Interviewer: The target is poly(A) polymerase from Lachnospiraceae, possibly a single domain of it: MKLKDNLKGNIEIMEFLEAVKRCRGDVLFQTTEGDSLNLKSQLSEYIFLASALTNDIIQRGEIIIENPADLDYIEKFVD

The starting nanobody, numbered sequentially along its chain, is: DVQLVESGGGLVQPGGSLRLSCAASESISSSYNMAWYRQGPGEQRELVAVIKTNGKAEYADSVKGRFTISRDNAKNMVYLLMSNLRPEDTAVYYCNRLEDSPWGQGTQVTVSS

Backbone model:
Amino acid sequence: MKLKDNLKGNIEIMEFLEAVKRCRGDVLFQTTEGDSLNLKSQLSEYIFLASALTNDIIQRGEIIIENPADLDYIEKFVD
Amino acid sequence: DVQLVESGGGLVQPGGSLRLSCAASESISSSYNMAWYRQGPGEQRELVAVIKTNGKAEYADSVKGRFTISRDNAKNMVYLLMSNLRPEDTAVYYCNRLEDSPWGQGTQVTVSS
Repeated sequence: MKLKDNLKGNIEIMEFLEAVKRCRGDVLFQTTEGDSLNLKSQLSEYIFLASALTNDIIQRGEIIIENPADLDYIEKFVD
Repeated sequence: DVQLVESGGGLVQPGGSLRLSCAASESISSSYNMAWYRQGPGEQRELVAVIKTNGKAEYADSVKGRFTISRDNAKNMVYLLMSNLRPEDTAVYYCNRLEDSPWGQGTQVTVSS
């Protein structure tokens, strides 16, 4: 079972990405266009951070938490 | 000191309904994500439903549309309403803080034709 959540609008991006690194499973960011970034990957983290500087992509995408127990690490960043 | 007591299980026919209850200490009333798990004979314990601190629920595909998780924070209760039960839903059901608390005894649900 995977959890699906939206990012909050006013999150500290670097704090969020550090929390993702603490997760035991994968955390995916899925855009409305169907693209998917594994935020535990360094390359995907960089792409996500660069895209977040425009601010629109964060509000248009969904977080997928592949290990439900990891919700405790990142719940303050998601709705 | 998180103590969880499951109840409401029983023997039902296929297509029947049951409501499971999870009574908890004061510490789970509003501050924690809560979940129901189940373990069938010879199987690993699997997550079936989650209710988040914001009140939103998520379900395993095998139970979507048949099970409803809810919580009553004033009573420190978590519920699982099970409808249209099938033989494969036969299991011991447990509530937990996303595996962050000791497991209770669980409550047996048996769906028998």

Designer: All structures and binding effects here are computed predictions, not laboratory measurements.

Interviewer: What does N54D/L98T do to the nanobody?

Designer: Predicted binding is reduced, and no reliable pose emerges. In the baseline, our best design so far, CDR2's N54 only grazes target D79, while CDR3's L98 packs against target L71. Aspartate may repel D79 and threonine offers less hydrophobic surface, so either edit could be responsible.

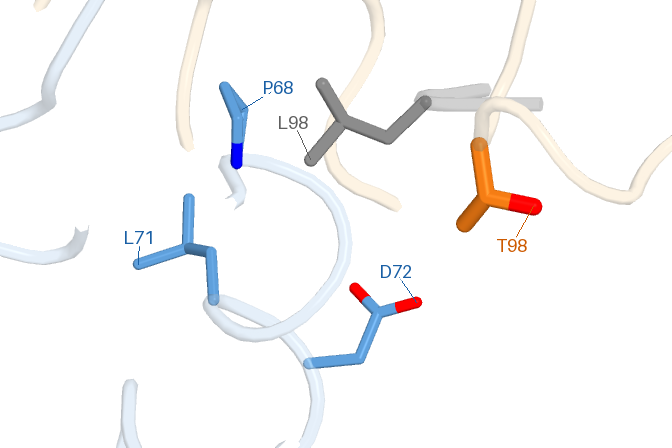
L98T near target P68, L71 and D72, with the old side chain gray, the new one orange and target residues blue. These views use one predicted model apiece and draw its polar contacts as dashes; the discussion ignores those that don't recur across predictions.

Interviewer: And N33H/Y59L?

Designer: It scores below the baseline, with its placement uncertain. N33, in CDR1, rests on target L71 and hydrogen-bonds to E75, an arrangement a histidine ring may not reproduce. CDR2's Y59 hardly reaches target M1, though its replacement could also matter.

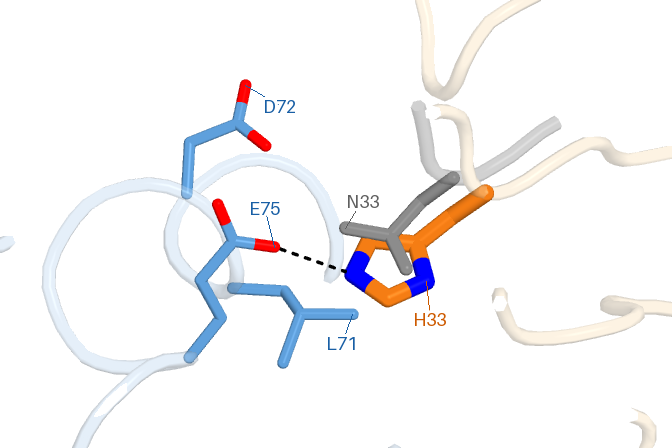
N33H beside target L71, D72 and E75.

Interviewer: What about N33D/E58D?

Designer: The predicted effect is negative, again without a trustworthy pose. Aspartate at 33 would face target E75 with a like charge and no hydrogen to donate. CDR2's E58 packs on target L3 and hydrogen-bonds to the K4 backbone, which a shorter side chain may struggle to reach.

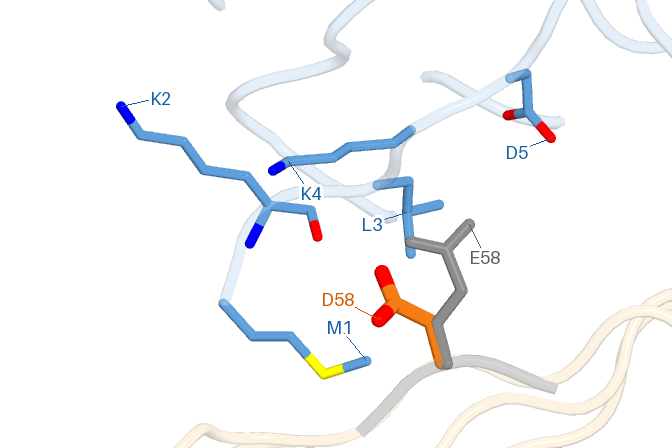
E58D laid onto the earlier pose, near target L3, K4 and D5.

Interviewer: How does K56N/L98F compare?

Designer: Predicted binding is essentially unchanged. Position 56, in CDR2, just brushes target D79 either way. Phenylalanine at 98 keeps the L71 contact and spreads onto target P68 and A69. That helical patch seems to have room for a ring, but we keep the baseline.

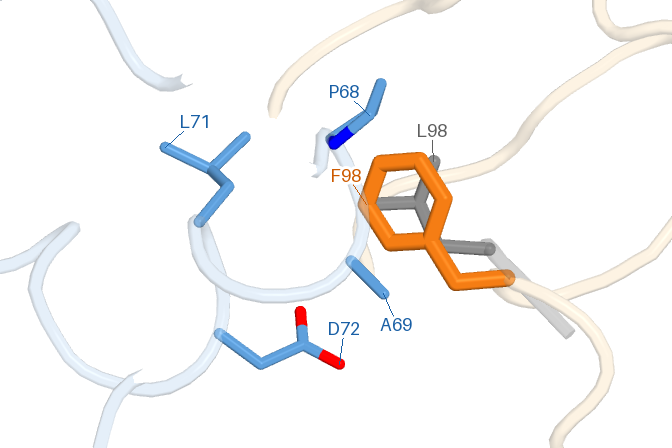
L98F beside target P68, A69 and L71.

Interviewer: What happens with V50W/E58W?

Designer: This mutant is predicted to diminish binding sharply, and it finds no convincing pose. CDR2's V50 sits against target M1 and L3, with E58 also on L3. The tryptophans probably crowd this strand, and the bond from E58 to the K4 backbone may go too.

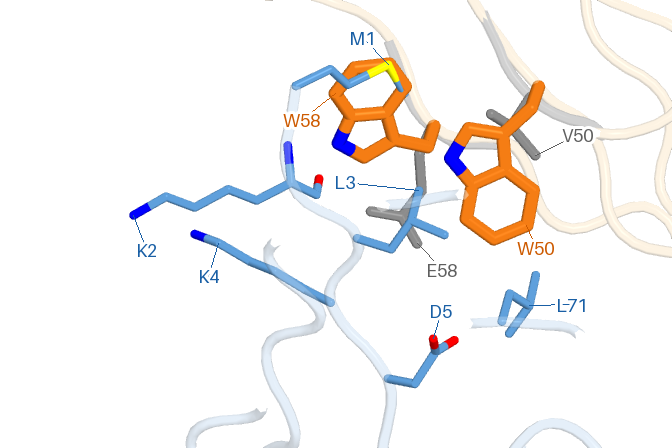
V50W and E58W laid onto the earlier pose, near target M1, L3 and K4.

Interviewer: And N33D/L98G?

Designer: It scores far below the baseline, with no dependable pose. Both original residues lean on target L71. Glycine removes the side chain at 98, while aspartate at 33 brings negative charge toward E75, so packing and polar pairing plausibly suffer together.

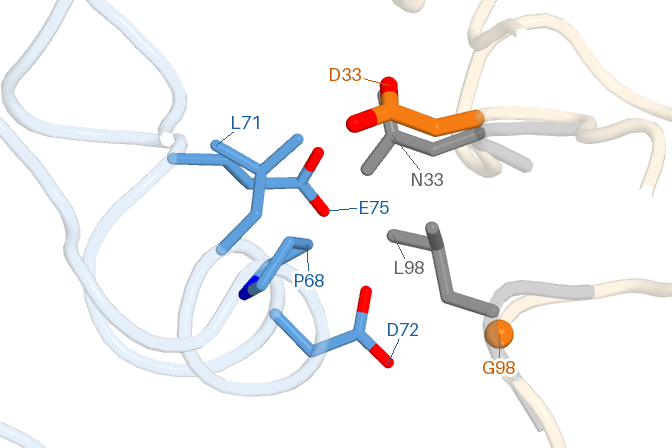
N33D and L98G laid onto the earlier pose, near target L71, D72 and E75.

Interviewer: What comes of E58Q/D100K?

Designer: Predicted binding is improved. E58 sat close to the similarly charged target D5. Neutral glutamine preserves the contacts with L3 and the K4 backbone, and hydrogen-bonds to D5. In CDR3, D100 had no stable partner, whereas lysine forms a salt bridge with target D72. Binder K52 also gains a bond to the D79 backbone. Both edits appear to suit an acidic surface, though their contributions can't be separated. This becomes the baseline.

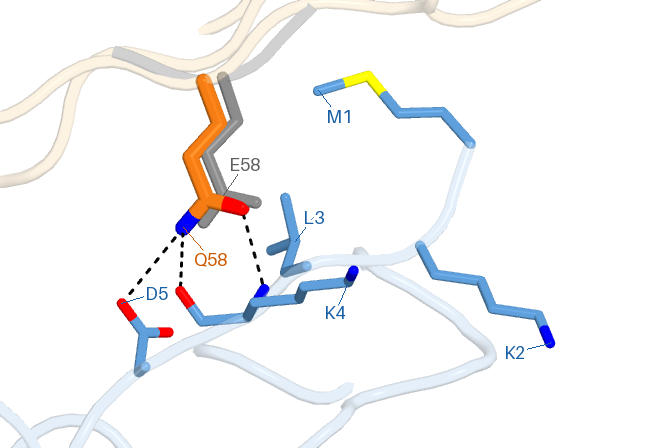
E58Q beside target L3, K4 and D5.

Interviewer: From there, what about K52Y/L98V?

Designer: It scores about level with the baseline, which stays. CDR2's K52 had a salt bridge to target D5 and that D79 bond. Tyrosine instead hydrogen-bonds to D5 and packs on D5 and L71, while binder K56 takes over lysine's former contacts. Valine at 98 touches target P68 instead of L71, and binder E99 meets A69. The gains and losses may cancel.

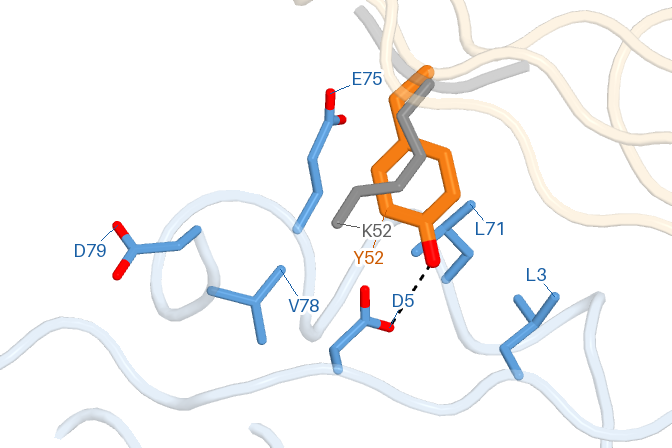
K52Y among target D5, L71 and D79.

Interviewer: How does N33K/K100H fare?

Designer: The predicted effect is negative. In this baseline, N33 hydrogen-bonds to both target D72 and E75. Lysine turns those bonds into salt bridges and still touches L71, but histidine at 100 has only a hydrogen bond to D72. Perhaps losing K100's salt bridge outweighs the gain, or lysine fits poorly at 33.

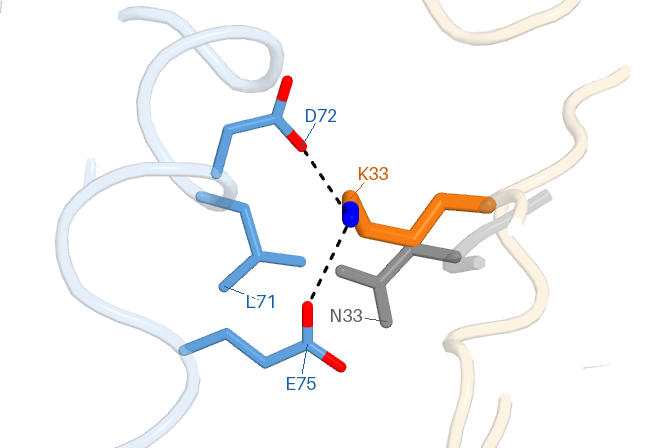
N33K beside target L71, D72 and E75.

Interviewer: And S29V/A57I?

Designer: Predicted binding is reduced. Neither position, in CDR1 and CDR2 respectively, holds a lasting target contact before or after. Yet binder N33 loses its bond to target D72, and Q58 its bond to D5. The branched side chains may shift the loops indirectly.

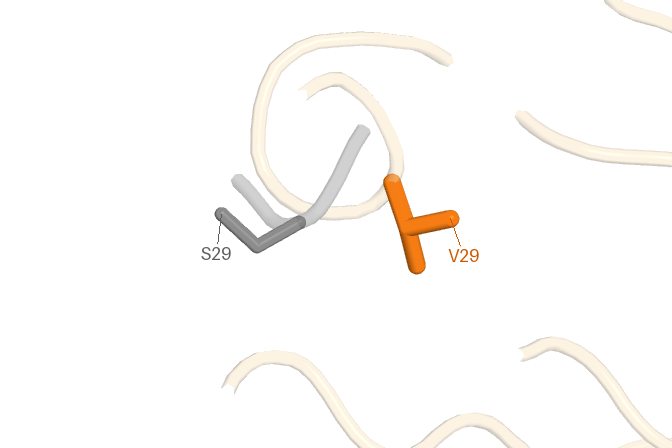
S29V, with the old binder laid onto the new pose and no target residue close enough to draw.

Interviewer: What does N33Y/L98F do?

Designer: It is predicted to diminish binding greatly, leaving the pose unresolved. Both rings replace residues that pack on target L71, and N33's bonds to D72 and E75 are at stake. Phenylalanine was tolerated in an earlier mutant, which casts suspicion on tyrosine or on the combined bulk.

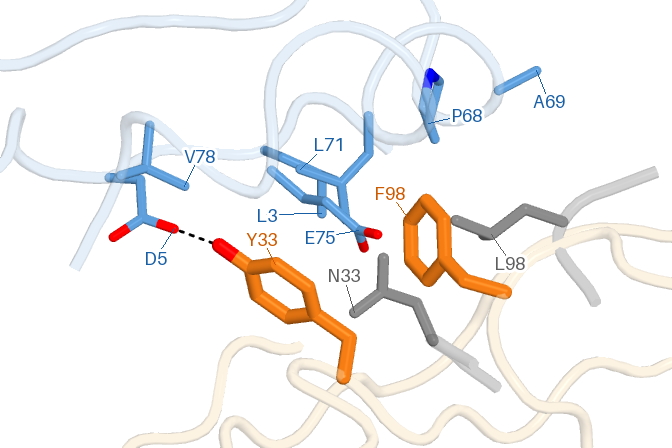
N33Y and L98F near target P68, L71 and E75.

Interviewer: What about L98P/K100R?

Designer: The predicted effect is strongly negative. Arginine retains the salt bridge to target D72, binder R97 adds another, and E99 touches A69. Proline contacts P68 but leaves L71. Valine made that same switch in a mutant that held level, so contacts alone don't explain the drop. Proline may distort CDR3.

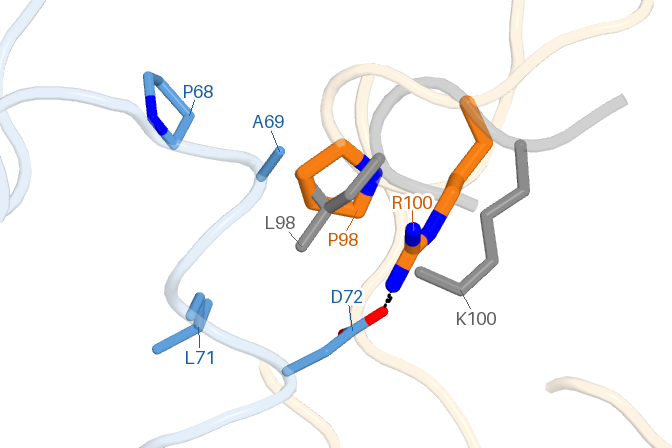
L98P and K100R near target P68, L71 and D72.

Interviewer: And T53Q/L98E?

Designer: This mutant scores far below the baseline and has no credible pose. CDR2's T53 only skims target E75, so glutamine's role is unclear. Glutamate at 98 would put a charge against hydrophobic L71 and near acidic D72, a likely mismatch with both.

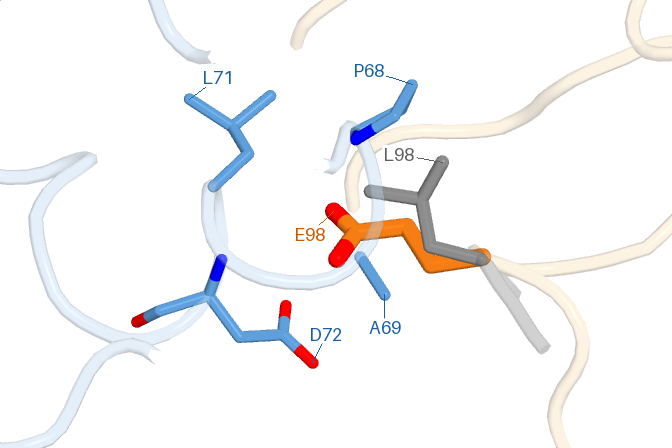
L98E near target P68, L71 and D72.

Interviewer: How does K52Y/A57T turn out?

Designer: It is predicted to boost binding, and becomes the baseline. Tyrosine again trades lysine's contacts for a hydrogen bond to target D5 and packing on D5 and L71. Binder K56 forms a salt bridge with D5, and T53 settles against E75, bonding through its backbone. Position 57 remains without a steady contact. Compared with K52Y/L98V, keeping L98 or adding T57 could make the difference.

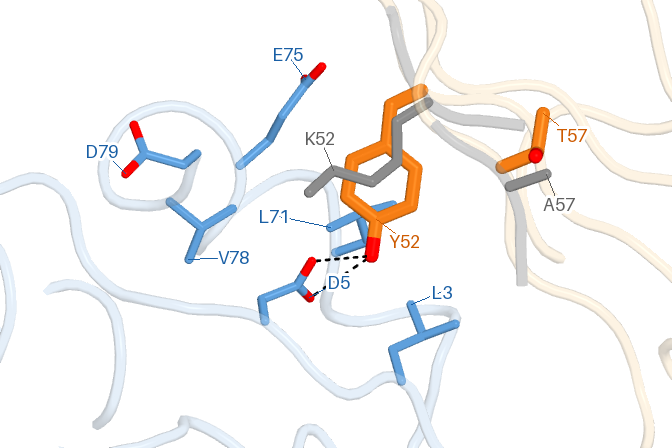
K52Y and A57T, with target D5, L71 and E75.

Interviewer: What does N33Y/L98F do on this baseline?

Designer: Predicted binding is greatly reduced, although this time there is a pose. Y33 packs on target L71 and D72 and hydrogen-bonds to D72's side chain and backbone. F98 covers P68, A69 and L71, and binder Y52 touches E75. The bond from 33 to E75 disappears, which may matter, but the contacts don't account for so large a drop.

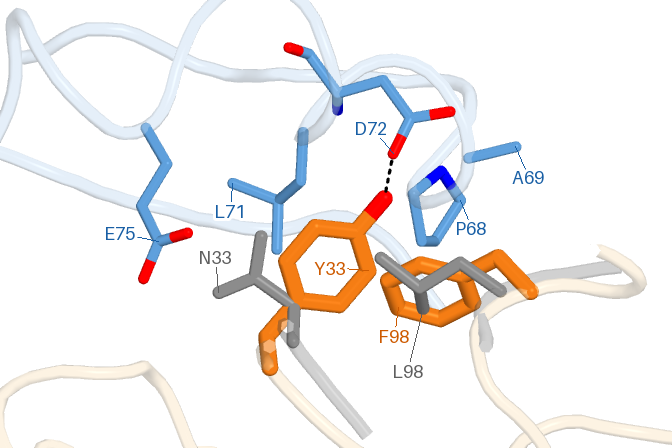
N33Y and L98F beside target P68, L71, D72 and E75.

Interviewer: And N54K/Q58M?

Designer: It scores below the baseline. Position 54 stays at the fringe, grazing target E75 and V78 instead of E75 and D79. Methionine at 58 keeps the L3 packing but loses the hydrogen bonds to the K4 backbone and D5, the likelier cause.

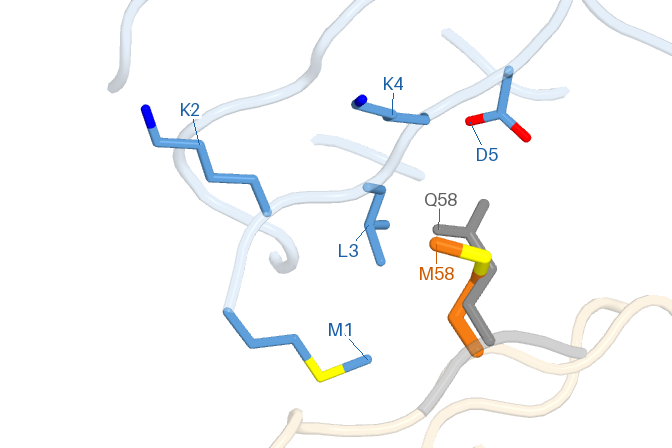
Q58M beside target L3, K4 and D5.

Interviewer: What happens with Y52K/T53E?

Designer: The predicted effect is strongly negative. Lysine recovers its contacts with target D5 and D79 but gives up the ring's packing. T53 had packed against and hydrogen-bonded to target E75, whereas glutamate makes no lasting contact, plausibly through repulsion. Binder N33 also loses its D72 bond, and K56 its D79 bond. Since earlier baselines carried K52, I suspect T53E more.

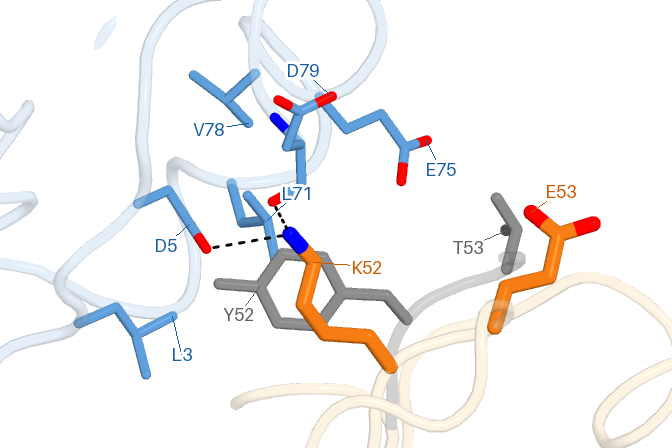
Y52K and T53E near target D5, E75 and D79.

Interviewer: And Y52G/Y59F?

Designer: Predicted binding is reduced. Glycine gives up the contacts with target D5 and L71, and binder T53 loses its packing and backbone bond to E75. Position 59 hardly reaches target M1 with either ring. This suggests that Y52 both contacts the target and supports its neighbor.

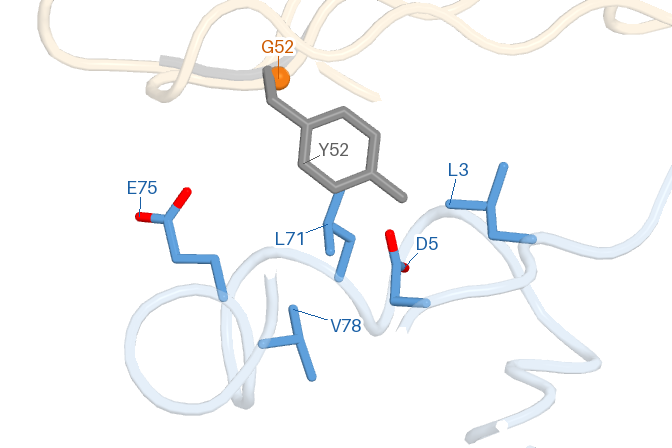
Y52G near target D5, L71 and E75.

Interviewer: Which design comes out best overall?

Designer: The one carrying K52Y/A57T/E58Q/D100K. It scores far above the start, with moderate confidence in its predicted interface. Its sequence is: DVQLVESGGGLVQPGGSLRLSCAASESISSSYNMAWYRQGPGEQRELVAVIYTNGKTQYADSVKGRFTISRDNAKNMVYLLMSNLRPEDTAVYYCNRLEKSPWGQGTQVTVSS

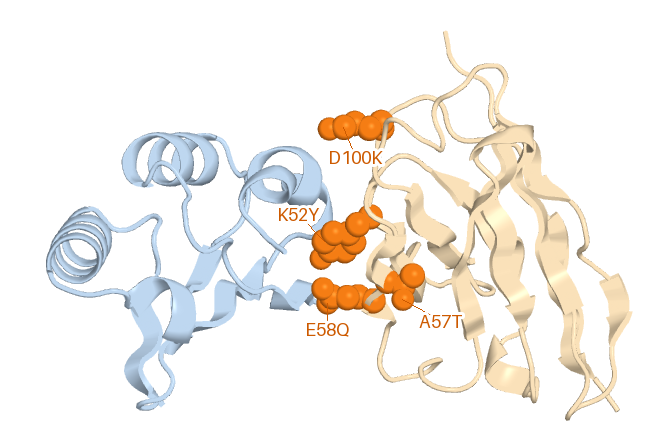
The final complex, with the target pale blue, the binder pale orange and side chains that differ from the start as orange spheres.

Interviewer: What does this target want from a binder?

Designer: The predictions favor hydrophobic packing on target L71, surrounded by hydrogen-bond donors and positive charges for its acidic residues. On the binder, that means leucine at 98, tyrosine at 52 bridging L71 and D5, and a compact asparagine at 33 for D72 and E75. T53 also engages E75, K56 pairs with D5 and the D79 backbone, and K100 pairs with D72. Q58 supplies a neutral amide for D5 and the K4 backbone, while framework L47 covers M1 and P68.

They disfavor acidic side chains at 33, 53, 58 and 98, rings at 33, paired tryptophans at 50 and 58, and glycine or proline at 98. Extra contacts alone don't ensure better predicted binding, and because the edits come in pairs, each single-position preference remains an inference.